The target was FYVE, RhoGEF and PH domain-containing protein 5-like isoform X1, from Notothenia coriiceps.

Target sequence: MSITQVTVTEEGSISGALQRSKKTKRNWKKLWFLLRDKVLYTYRVQEEKVASESLPLLGFTVKLPEKQWGEEEANVFQLYHKNTLYYSFRAEDTYTAERWVNAMEEATVL

Starting nanobody, numbered sequentially along the chain: QVQLQESGGGLVQAGGSLRLSCAASGSISSDDYMGWYRQAPGKQREFVAISYDGLILYAGSVKGRFTISRDNAKNTVYLQMNSLEPEDTAVYYCNVFQNGENYWGQGTQVTVSA

Predicted complex (target, then binder):
């Protein structure tokens, strides 16, 4: 098991590296994420102590890409707000993607 | 376009209370997000509380001490801050998230002295 894949902390949070693209698919960036208490924190690297973004997930929807979107990779998942794409994420493998999808879906409701 | 005006910041001793207000101009529906973020010196802006479609979420560090409320008729959101601690010192920003876009106020300083 990779030392860089921290899936669950003592507080029930999930953290790890994902690639992210804003609203468009063309600007993938590898970032470090922590999901804790239904808030998604973004860090430029794992060693950074201060998040660059904190996004409450309440009210978002997690979706997998459809084939007309052009992404067939099993490792991509997306955050939508009111049917508008907000972020796309790409995990390193299917297991990691599934764990993040499950965690984020739980964080979209109280 | 949404424009936001915060008020209510100030200096308070630890254990004290403050109430922040933020009025929004423009078209805001009850299922748009209104909330609060804060930025302490040397840190990035962090989530505090949000109100969305009658639901409320707090950051763990403020839960039980801070209360968000919202008056949709006035497009106004409030933050009641009780049991303030020095670590709550920050510029507090009103936030509206609407149609995938964030709108921010200019911020109001809250300073909590020991």
């Amino acid at each position: 098991m990779s030392i860089t894949q921290v899936t669950v902390t003592e507080e029930g949070s999930i953290s790890g590296a994902l690639q992210r693209s804003k609203k468009t698919k063309r600007n993938w960036k590898k970032l470090w994420f922590l999901l804790r208490d239904k808030v998604l924190y973004t860090y430029r690297v794992q060693e950074e102590k201060v998040a660059s973004e904190s996004l409450p997930l309440l009210g978002f929807t997690v979706k997998l890409p459809e084939k007309q979107w052009g992404e067939e990779e099993a490792n991509v998942f997306q955050l939508y707000h009111k049917n508008t794409l907000y972020y796309s994420f790409r995990a390193e493998d299917t297991y990691t993607a599934e764990r993040w999808v499950n965690a984020m879906e739980e964080a979209t409701v109280l | 376009q949404v424009q936001l005006q915060e008020s209510g910041g100030g200096l308070v001793q630890a254990g004290g209370s403050l109430r922040l207000s933020c009025a929004a101009s423009g078209s805001i529906s009850s299922d748009d997000y209104m909330g609060w973020y804060r930025q302490a010196p040397g840190k990035q802006r962090e989530f505090v509380a949000i109100s969305y479609d009658g639901l409320i979420l707090y950051a763990g560090s403020v839960k039980g001490r801070f209360t968000i409320s919202r008056d949709n008729a006035k497009n106004t959101v409030y933050l009641q801050m009780n049991s303030l601690e020095p670590e709550d010192t920050a510029v507090y920003y009103c936030n509206v998230f609407q149609n995938g876009e964030n709108y921010w106020g200019q911020g109001t300083q809250v300073t909590v002295s020991a």

All structures and outcomes described here were computed rather than measured, and remain unverified predictions.

The first design combined Tyr33Gln in CDR1 with Leu57Tyr in CDR2, and modeling suggested much looser binding than for the starting nanobody. Tyr33 had hydrogen-bonded to the backbone of target Leu58 and rested against that residue and His81, while Leu57 had touched target Lys38, Pro56 and Leu58. The variant could not be placed reliably on the target. Either the lost ring at 33 or the added bulk at 57 might have been responsible, and both swaps were dropped.

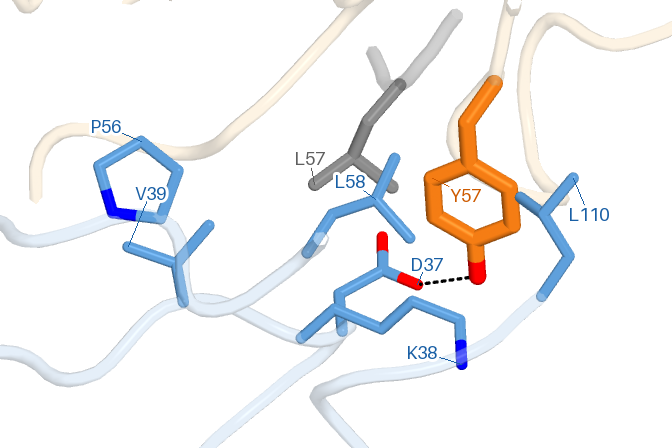
Leu57Tyr near target Lys38, Pro56 and Leu58, with the old side chain in gray, the new one in orange and target residues in blue. In every panel, a dashed line is a polar contact in that particular model; the text counts only contacts that most of the models share.

The Phe97Leu variant, altered in CDR3, was predicted to be about as good a binder as the starting nanobody. Leucine kept phenylalanine's contacts with target Phe60 and His81 but no longer reached Tyr86, while binder Tyr33 gained a contact with Phe60. A smaller hydrophobic side chain apparently sufficed here, but offered no advantage, and Phe97 stayed.

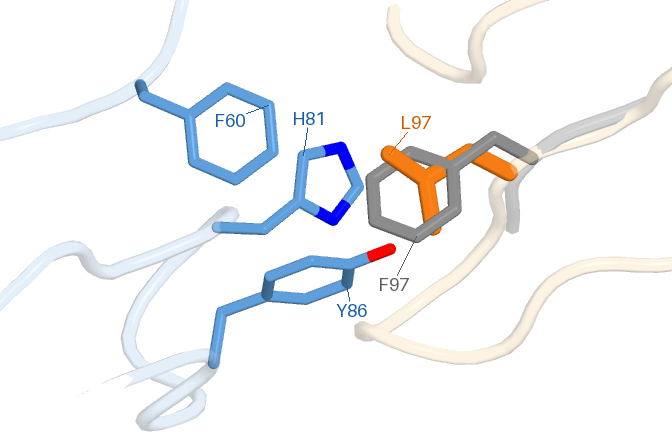
Phe97Leu beside target Phe60, His81 and Tyr86.

Tyr33His on its own showed improved predicted binding. Histidine preserved the hydrogen bond to the backbone of target Leu58 and formed another with His81, where tyrosine had only packed. Binder Phe47 also gained contact with target Ser54, and binder Ile50 with Leu58. The compact ring, with nitrogens able to donate or accept hydrogen bonds, seemed well matched to these polar partners. This became the best design so far.

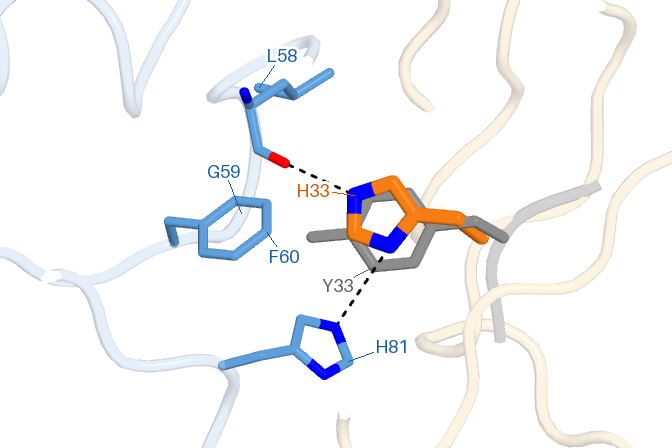
Tyr33His among target Leu58, Gly59, Phe60 and His81.

For Ser30Asp in CDR1, computed affinity declined from that of the best design so far. Neither serine nor aspartate made a lasting contact with the target, so the contacts did not explain the loss. Ser30 was retained.

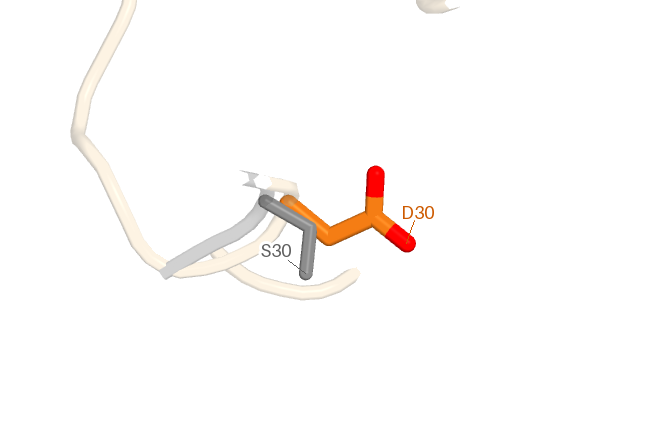
Ser30Asp, with no target residue close enough to be drawn.

The modeled complex suggested that Leu57Ser loosened binding. Leucine had spanned target Lys38, Pro56 and Leu58, whereas the short, polar serine reached only Leu58. In this arrangement of the complex, the lost nonpolar contact probably mattered, and the swap was set aside.

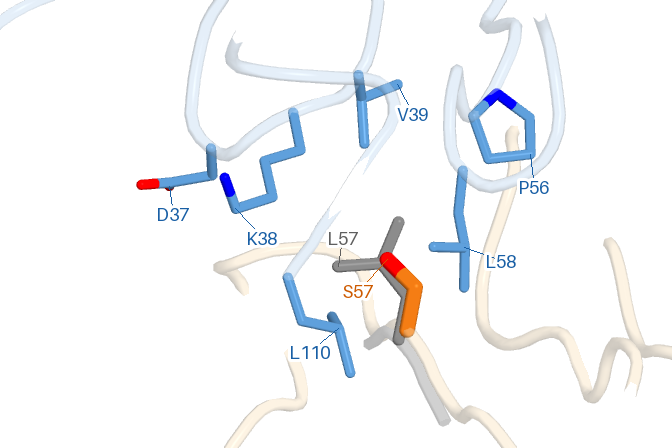
Leu57Ser near target Lys38, Pro56 and Leu58.

A design pairing Asp32Lys in CDR1 with Tyr52Phe in CDR2 was predicted to be a far worse binder than the best design so far. Asp32 had formed a salt bridge with target Lys82, and lysine, bearing the same charge as that partner, found no steady contact. Phe52 still lay against target Leu58 and Gly59, though binder Ile50 lost touch with Leu58. The charge reversal was a plausible cause, but its effect could not be separated from removal of the tyrosine hydroxyl. Neither swap was kept.

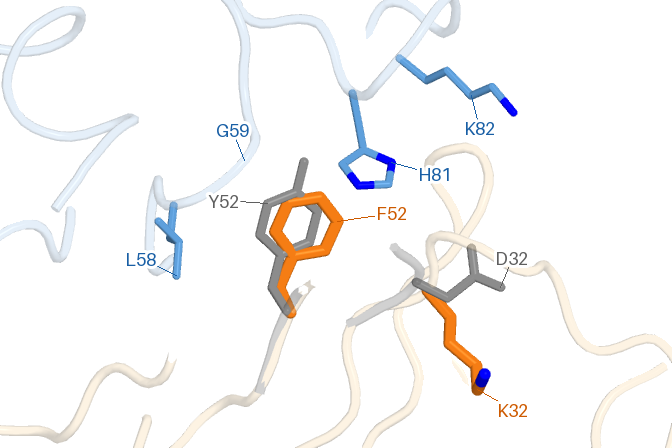
Tyr52Phe and Asp32Lys with target Leu58, Gly59, His81 and Lys82.

The Leu55Ile variant, altered in CDR2, showed reduced binding in the model. Both side chains touched target Leu58 and Leu110, so no lost partner accounted for the result. Isoleucine branches closer to the backbone and may have fitted the same surface less comfortably. Leucine remained.

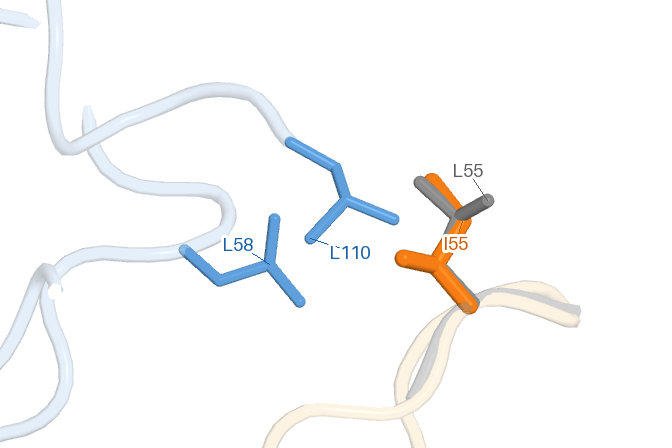
Leu55Ile in the binder beside target Leu58 and Leu110.

With Tyr52Gly, predicted affinity fell far below that of the best design so far. The tyrosine ring had covered target Leu58 and Gly59, and without it no dependable bound arrangement emerged. Glycine removed that packing surface and would also have made CDR2 more flexible, either of which could have been costly. The swap was discarded.

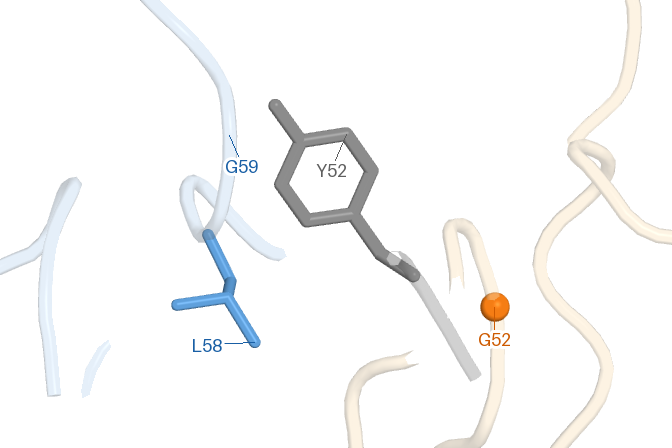
Tyr52Gly next to target Leu58 and Gly59.

Modeling suggested that Asp31Trp in CDR1 left binding essentially unchanged. A salt bridge to target Lys82 gave way to tryptophan packing against the same lysine, and the nanobody shifted. Binder Asp32 lost its own bridge to Lys82, and framework contacts with target Val50 and Ser52 disappeared. In exchange, binder His33, Tyr37 and Gln44 met target Pro56, Ser54 and Tyr43, respectively. Gains and losses appeared to balance, and Asp31 stayed.

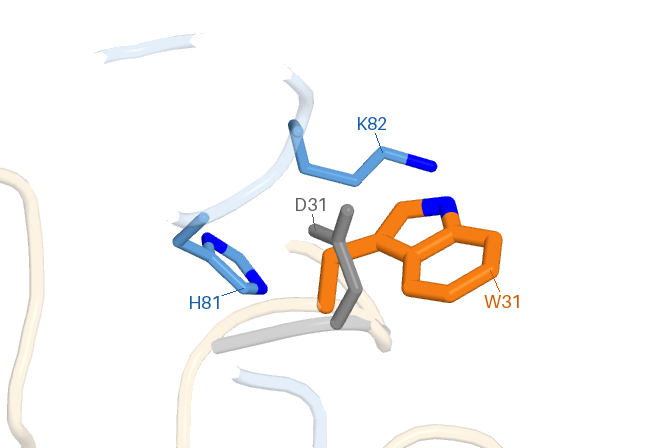
Asp31Trp near target His81 and Lys82, with the old binder laid onto the new pose.

The Phe97Tyr variant was predicted to be a better binder than the best design so far. Phenylalanine had sat against target Phe60, His81 and Tyr86. Tyrosine hydrogen-bonded to target Glu53 and packed against Glu53, Leu55, Pro56 and Phe60 as the nanobody settled into a different position. Binder His33 gained target Pro56 and Phe60, and framework Tyr37 gained target Tyr41, while the Asp32 salt bridge and the framework contacts with target Val50 and Ser52 were lost. A hydroxyl able to reach a carboxylate, which neither phenylalanine nor leucine offered, probably favored this arrangement. Tyr97 was carried forward with His33.

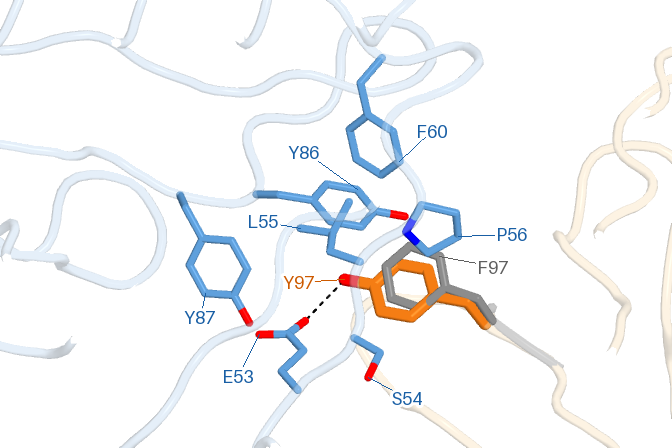
Phe97Tyr among target Glu53, Leu55, Pro56 and Phe60, with the old binder laid onto the new pose.

Tyr52Trp showed greatly reduced predicted binding. In the best design so far, Tyr52 both covered target Leu58 and Gly59 and hydrogen-bonded to His81. Tryptophan kept the packing but lost that bond, and the nanobody moved again. Binder His33 left target Pro56 for His81, and binder Tyr37 came away from target Tyr41 and Ser54. The returning salt bridge between binder Asp32 and target Lys82 did not compensate. The site seemed to need tyrosine's particular size and hydroxyl, and Tyr52 was retained.

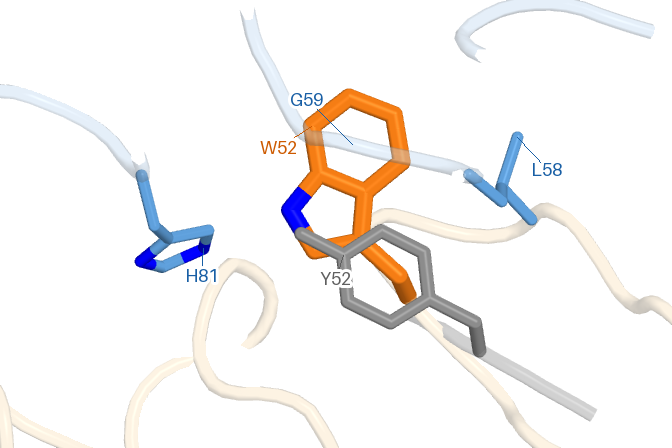
Tyr52Trp beside target Leu58, Gly59 and His81.

For Leu57Phe, computed affinity also dropped steeply. Leucine now lay against target Lys38 and Leu110, and replacing it left the model without a credible placement for the nanobody. Together with the earlier design containing Tyr57, this suggested too little room for an aromatic ring. The swap was not adopted.

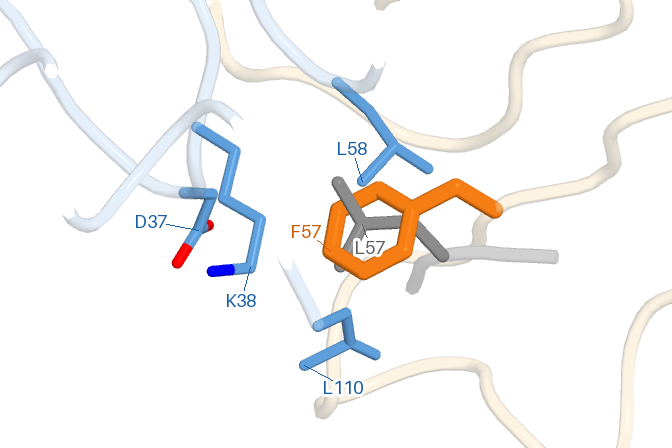
Leu57Phe near target Asp37, Lys38, Leu58 and Leu110.

The modeled complex suggested that Ile56Val in CDR2 made little difference to binding. Both residues only grazed target Leu110, so trimming a methyl group at the rim probably removed little of use. Ile56 stayed.

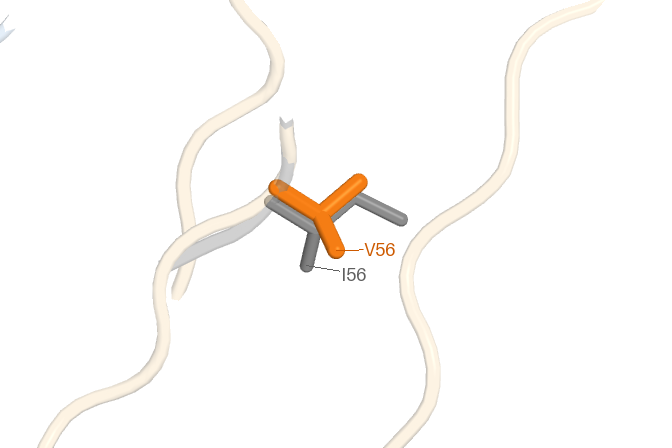
Ile56Val, with no target residue near enough to appear.

A design combining His33Tyr with Leu57Ser was predicted to be a better binder than the best design so far. The restored tyrosine kept histidine's packing on target Pro56 and Phe60 and its hydrogen bond to the Leu58 backbone, and added a bond to His81. Ser57 merely brushed target Lys38, Leu58 and Leu110, but nearby binder Ala59 now touched target Asp37, and the backbone of binder Gly60 hydrogen-bonded to it. Framework Arg45 also gained target Val50.

The smaller residue at 57 may have let that stretch approach the target, although neither swap could be credited alone. Before Tyr97 repositioned the nanobody, the predictions had preferred histidine at 33 and leucine at 57, so the value of these side chains evidently depended on their surroundings. Both swaps were carried forward.

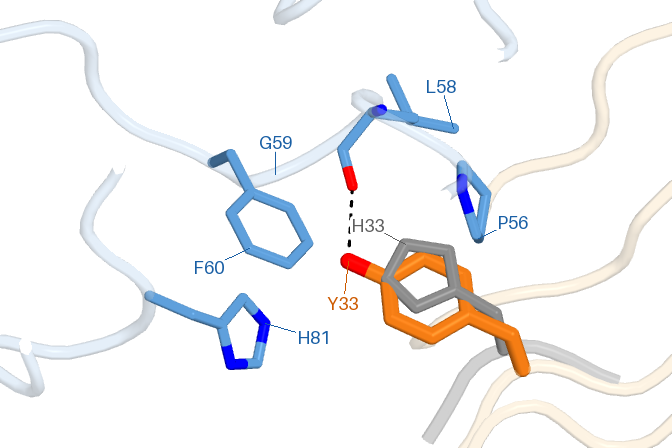
His33Tyr among target Pro56, Leu58, Phe60 and His81.

The variant carrying Ile50Phe in CDR2 and Gly100Arg in CDR3 showed roughly unchanged predicted binding. Phe50 kept the contact with target Pro56 and extended to Leu58. Where glycine had only skimmed target Glu53 and Tyr86, arginine hydrogen-bonded to the backbone of Leu85 and Tyr86 and lay against Tyr86 and Tyr87. The cost of ordering and desolvating a long, charged side chain may have offset these additions, or the swaps may have canceled each other. Neither was kept.

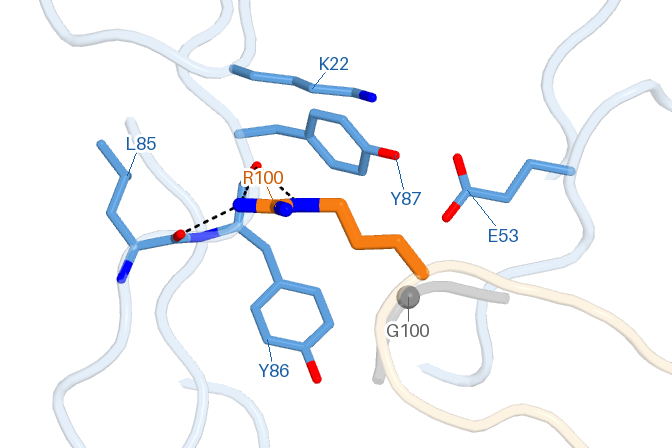
Gly100Arg near target Glu53, Leu85, Tyr86 and Tyr87.

With Tyr97Phe and Asn102His together in CDR3, computed affinity declined from that of the best design so far. Phe97 still packed on target Leu55 and Pro56 and picked up Phe60, but lost Tyr86 and the hydrogen bond to Glu53. His102 kept asparagine's bond to the backbone of target Ser54 and added one to its side chain. Binder Gln44 and Gly100 gained hydrogen bonds, while binder Tyr33 lost target Phe60 and binder Tyr37 lost target Tyr41 and Ser54. The missing hydroxyl was the likelier cause, given the earlier predicted gain from Phe97Tyr, though His102 was never tested alone. Both swaps were dropped.

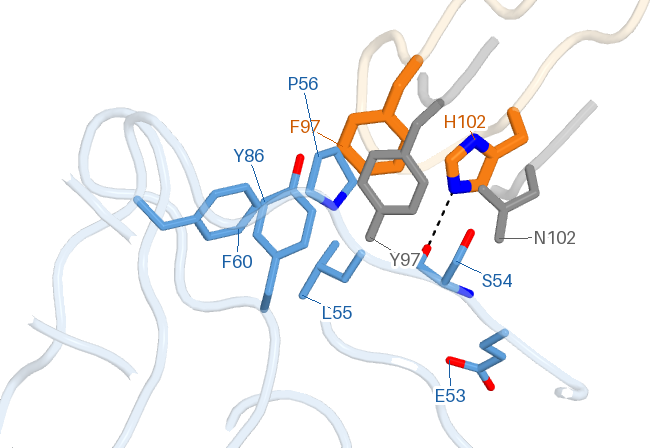
Tyr97Phe and Asn102His with target Glu53, Ser54, Leu55, Pro56, Phe60 and Tyr86.

The best design overall was the one produced by His33Tyr and Leu57Ser. With position 33 back at tyrosine, it differed from the start only by Leu57Ser and Phe97Tyr, yet it was predicted to bind far better, through a confidently modeled interface.

Final sequence: QVQLQESGGGLVQAGGSLRLSCAASGSISSDDYMGWYRQAPGKQREFVAISYDGLISYAGSVKGRFTISRDNAKNTVYLQMNSLEPEDTAVYYCNVYQNGENYWGQGTQVTVSA

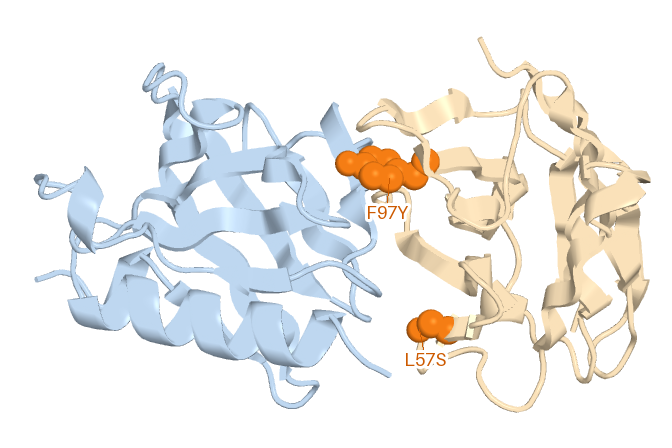
The whole final complex, with the target in pale blue, the binder in pale orange and side chains differing from the start as orange spheres.

Against this target, the predictions favored rings that could both pack and hydrogen-bond around the surface formed by Leu55, Pro56, Leu58 and Phe60. Binder Tyr97 reached target Glu53, Tyr52 reached His81, and Tyr33 reached His81 and the Leu58 backbone, with histidine a workable alternative at 33. Binder Ile50 and Leu55 supplied nonpolar contact, with leucine preferred to isoleucine at 55. A small Ser57 was favored in the company of Tyr33 and Tyr97.

Around this center, binder Asn102 bonded to the backbone of target Ser54, and Asp31 paired with target Lys82, although tryptophan had served about as well at 31. Framework Tyr37, Gly42, Gln44, Arg45, Phe47 and Gly60 extended the interface across target residues from Asp37 to Ser54, but were never varied.

The predictions argued against replacing Tyr52, placing an aromatic ring at 57 or introducing aspartate at 30. Lysine at 32, glutamine at 33 and histidine at 102 remained suspect, having appeared only in unfavorable pairs. Added contacts alone did not ensure higher predicted affinity, and the modeled gains came with polar groups that found partners beside well-packed rings.